Scientist: The surface our nanobody covers is mostly helical, mixing charged side chains with a small hydrophobic patch. It belongs to a winged helix-turn-helix transcriptional regulator.

The target's sequence is MNTDVFAAVANPTRREILEAVRDEPRSVTELTALFDLSRPAVSEHLRILRLAGLVREEPQGQRRIYHLEPAPLAELGEWLHPFERYWRDRLGDLARTLDDITEPDTEAQPDTATEHETRPRNGDQR

The starting binder's sequence is EVQLVESGGGLVQAGGSLRLSCVASGIPLMFYANAWYRQPPGNERDWVATIIGSQTEYADSVKGRFTVSRDNAKNTLYLQMNSLEPEDTATYYCWDDSGNIWGQGTLVTVSS

Predicted structure:
């Protein structure tokens, strides 16, 4: 398990930086403006992300442009995979509950407020 | 009460070595990024080294001379400084990512 990726995304500001860089490549100046952070603070966040392999820098004259590198995020997905059964089990529980509702009237008709299958959760099967 | 306490600074002659320590309390360092910074007399705080997991990076001015490391059992960040130069004279600060926490600093003076 590469703990670098987990430590890198544990910080909420760094998750927002990753989202901003996902939408388009960004300079340090752009990120300081977007997040109202000092330039040294942004530089440290970007260093942490780069060390974890989540961004790469491209020199552009006197500027550094940061690009998303999404491949290391696969480690988060791999870690999450064994836990998907809890979400999948809840969908299965909902299906069983719906079957109970449509069967002949009995006292066993639980009304579960579990999440419905109409909204995809993180865990895309592709 | 998250606290970082640096120690190990002092007066050393050029070419000498020092090891700085930063003991953390209230947080386990191993789950976060950590760094060393330094503030030379009359100047701004400069980045020295960062550690996250097994990855490290150093400022160009200290590469090959300084080594950052952690001891998870002691919850301590280290900076081993070798081949010290007068330009390394500064107050050295440790930093922890989890709460953007700084230590009080430890002074290193390198005499020629």

Colleague: Every structure and binding effect here is a model prediction, not an experimental finding. Binder residues are numbered sequentially along the chain, not by an antibody scheme.

Scientist: In CDR2, the binder's Ser54 makes a backbone hydrogen bond to target Asp4. Does Ser54Glu bring stronger binding than the starting design?

Colleague: No, predicted binding weakens. Glu54 holds no steady contact, perhaps because its negative charge is repelled by Asp4.

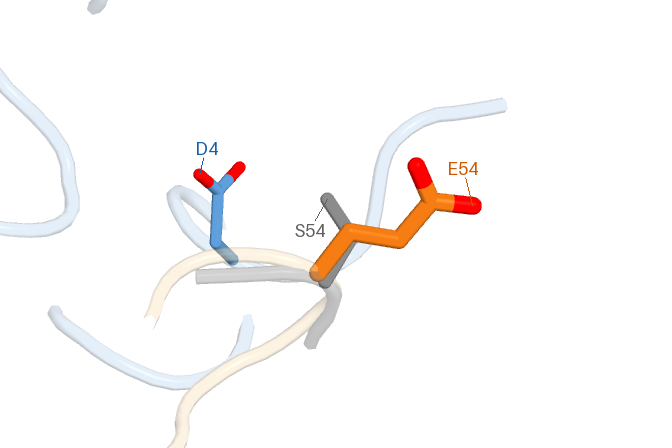
Ser54Glu beside target Asp4, with the old side chain gray, the new one orange and target residues blue. These views use one predicted model apiece and draw its polar contacts as dashes; the text follows the consensus of the predictions, so the two can differ.

Scientist: Binder Tyr32 in CDR1 grazes target Ala7, while Asp97 in CDR3 hydrogen-bonds to target Asn11 and forms a salt bridge with Arg14. With Tyr32Leu and Asp97Asn together, would binding stay the same?

Colleague: No, it is predicted to fall sharply, and the mutant has no reliable pose. Asparagine lacks the charge for that salt bridge, but either mutation could be responsible.

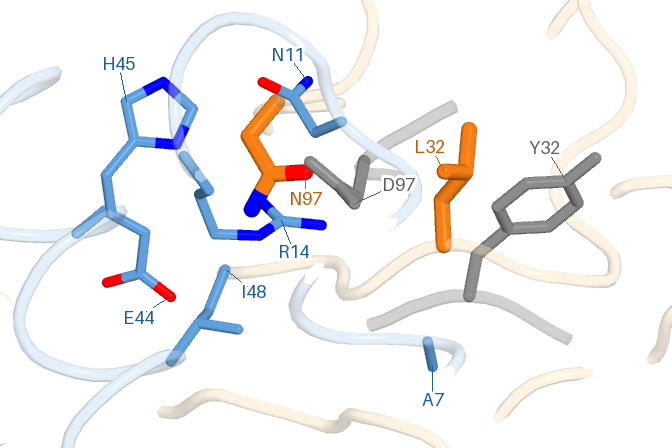
Tyr32Leu and Asp97Asn, with target residues including Ala7, Asn11 and Arg14.

Scientist: The binder's Met30 in CDR1 has no steady target contact. Is Met30Arg deleterious?

Colleague: No, it is predicted to be advantageous, and this mutant becomes the current lead. Arg30 makes no steady contact either, so the contacts don't explain the gain.

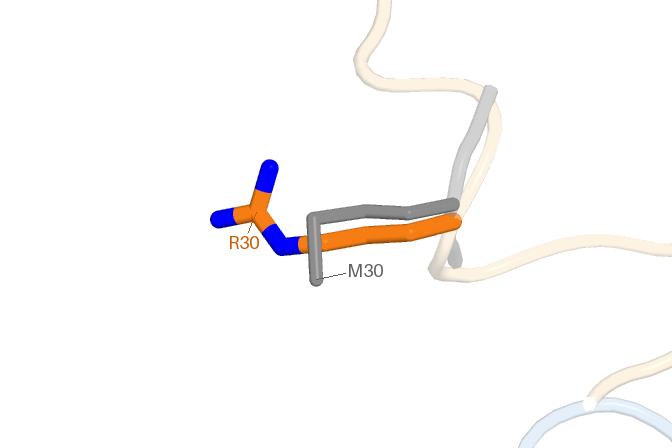
Met30Arg, with no target residue close enough to draw.

Scientist: Take binder Asp97 alone, with its links to target Asn11 and Arg14. Is Asp97Tyr enhancing, neutral or detrimental?

Colleague: Strongly detrimental in the prediction, with no dependable pose. A bulky, neutral ring probably cannot replace a small carboxylate paired with arginine.

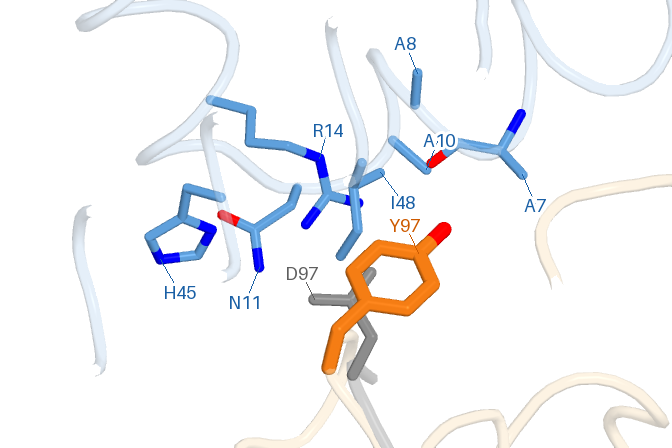
Asp97Tyr laid onto the current lead's pose, near target Asn11, Arg14 and Ile48.

Scientist: Binder Glu57 in CDR2 rests against target Arg47 and Leu51 and forms a salt bridge with Arg50. Does Glu57Pro strengthen binding?

Colleague: No, modelled binding weakens greatly. Pro57 keeps only Leu51, and binder Thr50, Ile52 and Gln55 also lose packing, despite new CDR3 contacts with target His45 and Asn11. Proline removes the charge and may also distort the backbone.

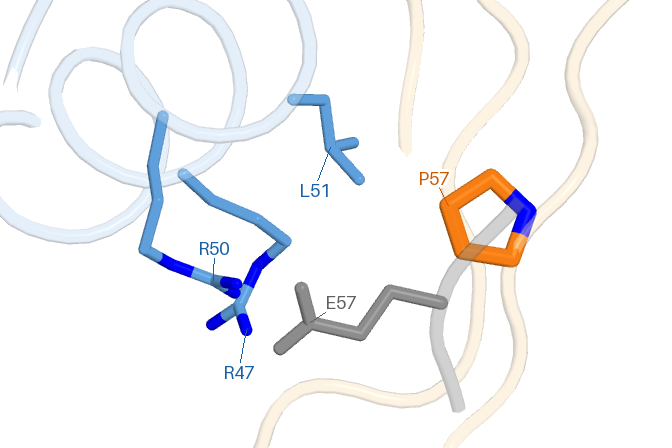
Glu57Pro with target Arg47, Arg50 and Leu51.

Scientist: Binder Gln55 lies against target Leu51, close to Glu57 and its bridge to Arg50. If Gln55Thr and Glu57Ser were the only differences from the current lead, would binding hold?

Colleague: No, a large decrease is predicted, and the pose becomes uncertain. Losing the acid again is a plausible cause, though the shorter residue at 55 may contribute.

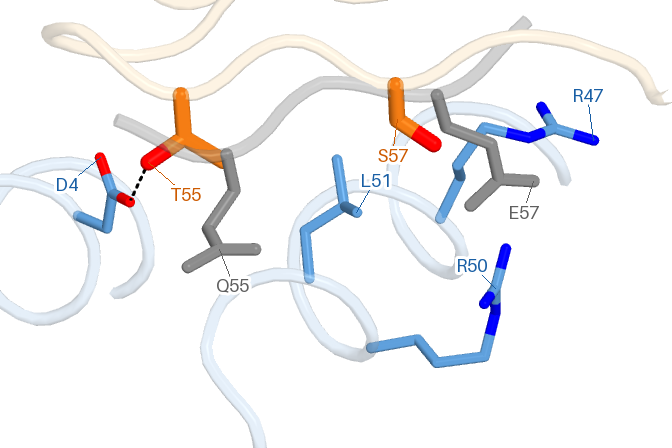
Gln55Thr and Glu57Ser with target Asp4, Arg47, Arg50 and Leu51.

Scientist: Binder Trp95 in CDR3 packs against target Glu44 and Ile48, and Tyr32 brushes Ala7. Is Tyr32Arg with Trp95Phe deleterious?

Colleague: Yes, severely so in the model, which finds no convincing pose. The smaller ring may cover Ile48 poorly, or arginine may be unwelcome at 32; this pair cannot tell us which.

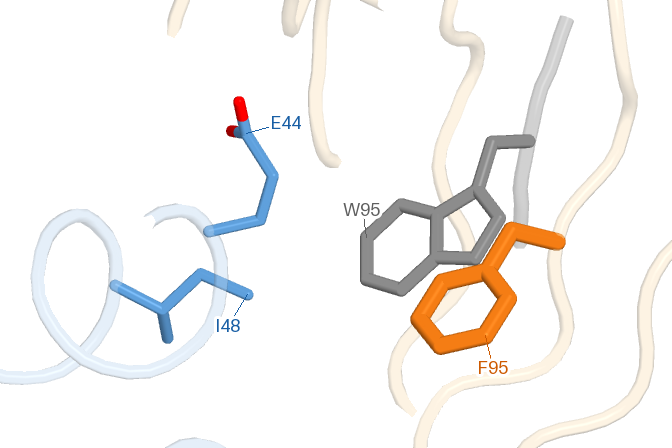
Trp95Phe with target Glu44 and Ile48.

Scientist: Binder Ile52 in CDR2 sits against target Asp4, Ala7, Ala8 and Leu51. How would you classify Ile52Leu?

Colleague: As enhancing, by prediction, so it joins Met30Arg in the current lead. Leu52 keeps Asp4 and Leu51 and trades Ala7 and Ala8 for Ala52. Branching farther from the backbone may suit this patch, and the gain comes even though binder Asp97 loses its hydrogen bond to Asn11.

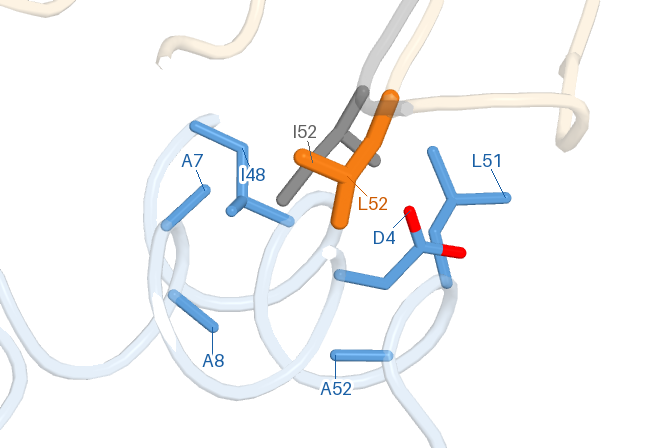
Ile52Leu with target Asp4, Ala7, Ala8, Ile48, Leu51 and Ala52.

Scientist: Next door, binder Gly53 only skims target Asp4. Does Gly53Ile improve on the current lead?

Colleague: No, computed binding weakens. Ile53 merely brushes target Thr3, Asp4 and Ala7. Binder Tyr32 gains contacts, but Thr50 loses its packing on Arg47 and Leu51, and Leu52 loses Ala52. The added bulk seems to shift the loop.

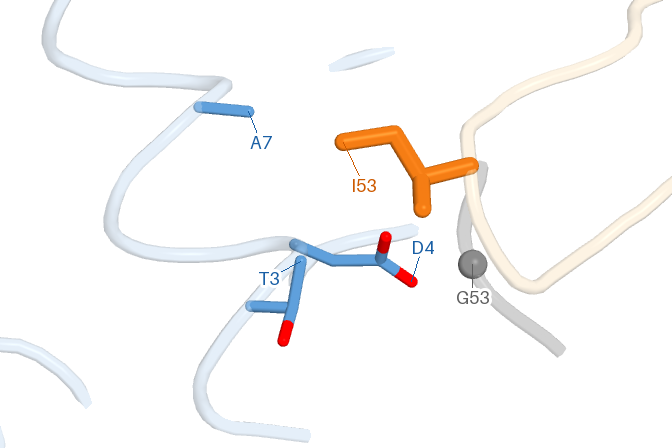
Gly53Ile with target Thr3, Asp4 and Ala7.

Scientist: Binder Asp97 still has its salt bridge to target Arg14. Would binding stay the same with Asp97Phe?

Colleague: No, it is expected to drop steeply, with no trustworthy pose. As with tyrosine, the likely problem is a large ring where Arg14 had a charged partner.

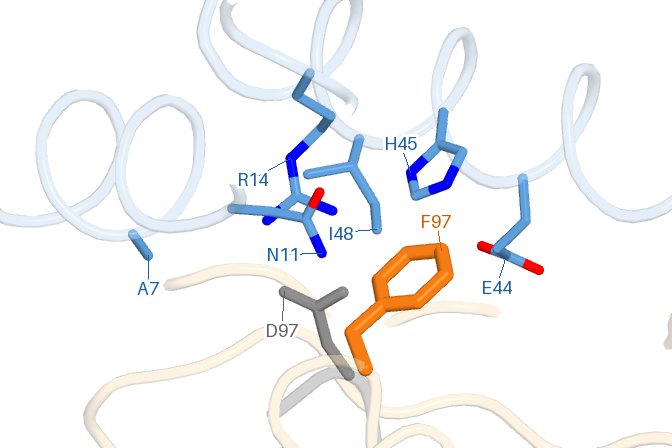
Asp97Phe laid onto the current lead's pose, near target Asn11, Arg14 and Ile48.

Scientist: Binder Phe31 in CDR1 makes glancing contact with target Ala7. Is Phe31Leu harmful?

Colleague: No, it is predicted to be about neutral, and Phe31 stays. Leucine grazes Ala7 too, suggesting the ring adds little there. Binder Thr50 loses its packing on Arg47 without evident cost.

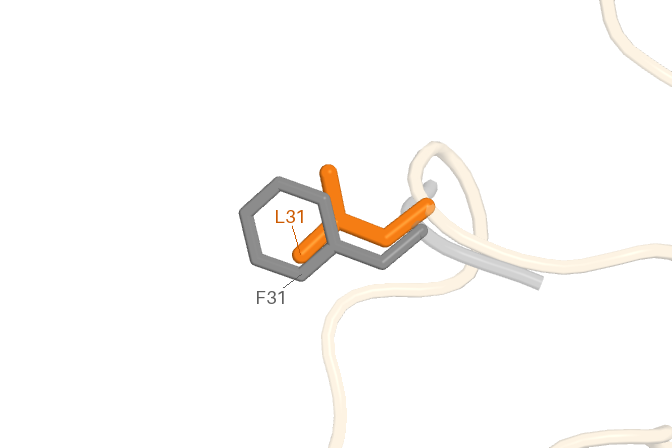
Phe31Leu, with no target residue close enough to draw.

Scientist: Binder Asn34 has no steady target contact, while Glu57 leans on target Arg47 and bridges to Arg50. Is Asn34Gln with Glu57Asp enhancing, neutral or detrimental?

Colleague: The prediction is enhancing, and both mutations enter the current lead. Gln34 has no steady contact, and Asp57 keeps the salt bridge while giving up Arg47. A shorter acid might hold the bridge with less flexibility, but neither mutation can take the credit alone.

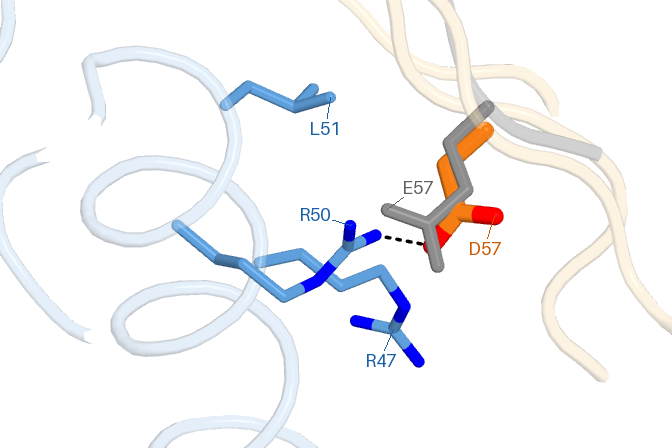
Glu57Asp with target Arg47, Arg50 and Leu51.

Scientist: Binder Tyr32 still just brushes target Ala7. Does Tyr32Phe bring stronger binding?

Colleague: No, predicted binding roughly matches the current lead, which keeps Tyr32. Phenylalanine makes the same light contact, so the hydroxyl appears dispensable.

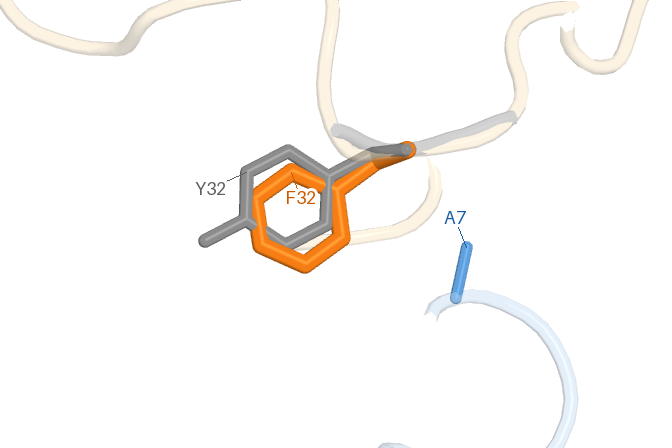
Tyr32Phe with target Ala7.

Scientist: Binder Leu52 nestles against target Asp4, Leu51 and Ala52. If Leu52Val were the only difference, would binding be unchanged?

Colleague: No, it would decrease in the model. Val52 touches Ile48 and Leu51 but loses Asp4 and Ala52, probably for lack of reach. Hydrogen bonds return from binder Ser54 to Asp4 and from Asp97 to Asn11, without making up the difference.

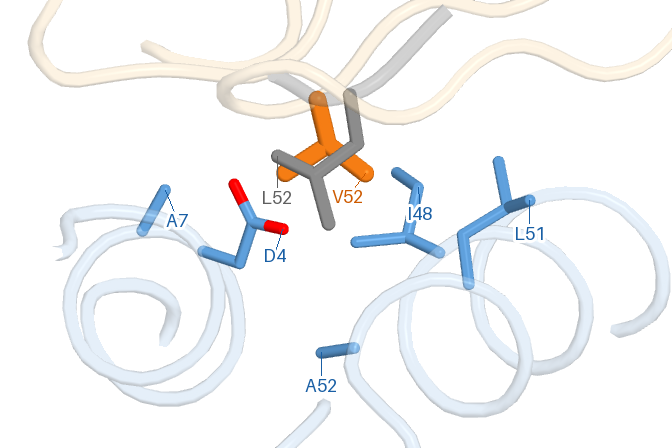
Leu52Val with target Asp4, Ala7, Ile48, Leu51 and Ala52.

Scientist: From those same Leu52 contacts, is the reversion Leu52Ile deleterious?

Colleague: Yes, it is predicted to be. Isoleucine regains target Ala7 and Ala8 and loses Ala52. Since the two residues are isomers, shape seems to matter: both isoleucine and valine branch next to the backbone, and both miss Ala52.

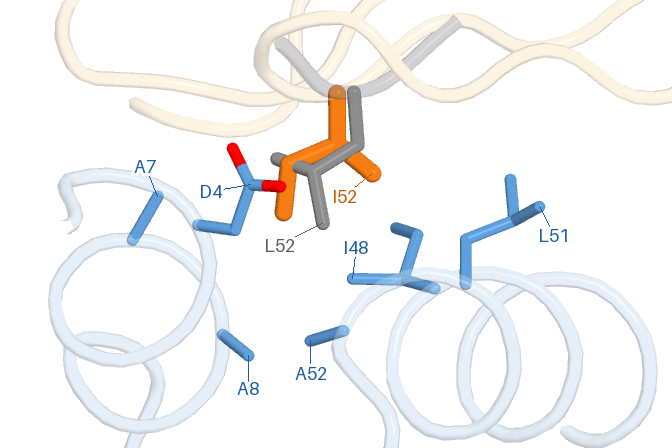
Leu52Ile with target Asp4, Ala7, Ala8, Ile48, Leu51 and Ala52.

Scientist: Binder Phe31 grazes target Ala7, and Asp97 now touches Ile48 as well as bridging to Arg14. How do you classify Phe31Lys with Asp97Val?

Colleague: Strongly detrimental to predicted affinity. Lys31 still grazes Ala7, but Val97 lies against target Ala41, Glu44 and His45, and binder Trp95 leaves Ile48 for Pro40 and Ala41. Losing the salt bridge may let CDR3 slide, though the lysine's part is not isolated.

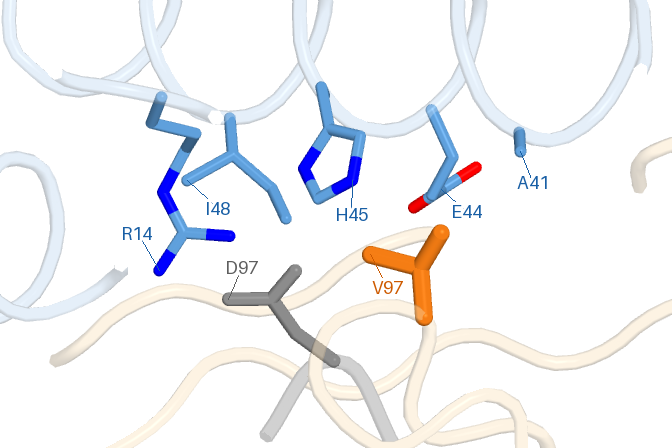
Asp97Val, with the old binder laid onto the new pose, near target Arg14, Ala41, Glu44, His45 and Ile48.

Scientist: Binder Pro28 in CDR1 has no steady contact with the target. Does Pro28Asp strengthen binding?

Colleague: No, computed binding is about the same, so Pro28 stays. Aspartate makes no steady contact either, as expected for a position off the interface.

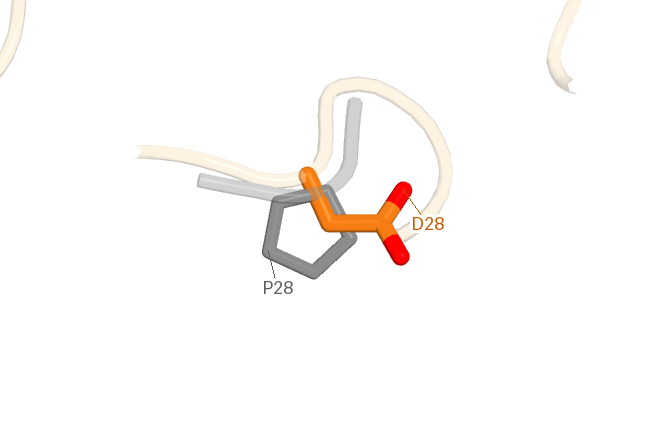
Pro28Asp, with no target residue close enough to draw.

Scientist: Binder Asp57 pairs with target Arg50, and Asp97 pairs with Arg14 while touching Ile48. With Asp57Gln and Asp97Gln, would binding remain the same?

Colleague: No, it is predicted to fall a long way, with no credible pose. Glutamine can hydrogen-bond but cannot form either salt bridge, a likely cause whose cost we cannot divide between the sites.

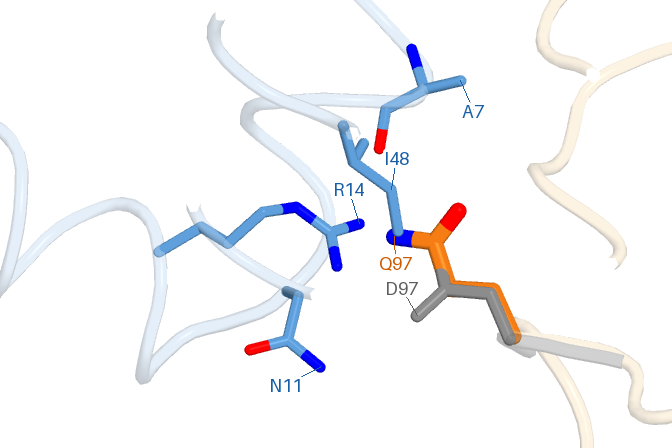
Asp97Gln laid onto the current lead's pose, near target Ala7, Asn11, Arg14 and Ile48.

Scientist: Which design comes out best overall?

Colleague: The one carrying Met30Arg, Asn34Gln, Ile52Leu and Glu57Asp. It is predicted to bind far better than the start, with a confidently modelled interface.

Its sequence is EVQLVESGGGLVQAGGSLRLSCVASGIPLRFYAQAWYRQPPGNERDWVATILGSQTDYADSVKGRFTVSRDNAKNTLYLQMNSLEPEDTATYYCWDDSGNIWGQGTLVTVSS

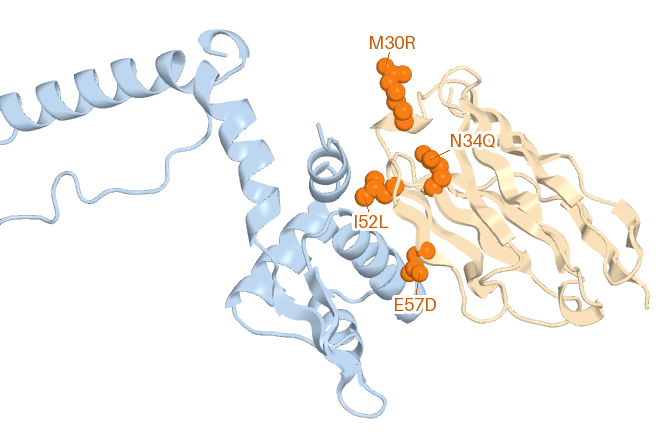
The final complex, with the target pale blue, the binder pale orange and side chains that differ from the start as orange spheres.

Scientist: So what does this target want from a binder?

Colleague: The predictions favor acidic side chains at binder positions 97 and 57, facing target Arg14 and Arg50. Every mutant that removes either charge fares far worse. Between them, they favor hydrophobic cover for target Ile48 and Leu51, supplied by binder Ala33, Trp95, Leu52 and Gln55's side-chain carbons, with leucine preferred to isoleucine or valine at 52. Binder Tyr37 and Thr50 hydrogen-bond to target Glu44, and Trp47 packs against Arg47, though no mutant tests those roles.

Binder positions 28, 31 and 32 tolerate the single mutations tried, and arginine is favored at 30 for no clear reason. The predictions argue against aromatic rings at 97, proline at 57, bulk at 53, and glutamate at 54 beside the target's Asp4.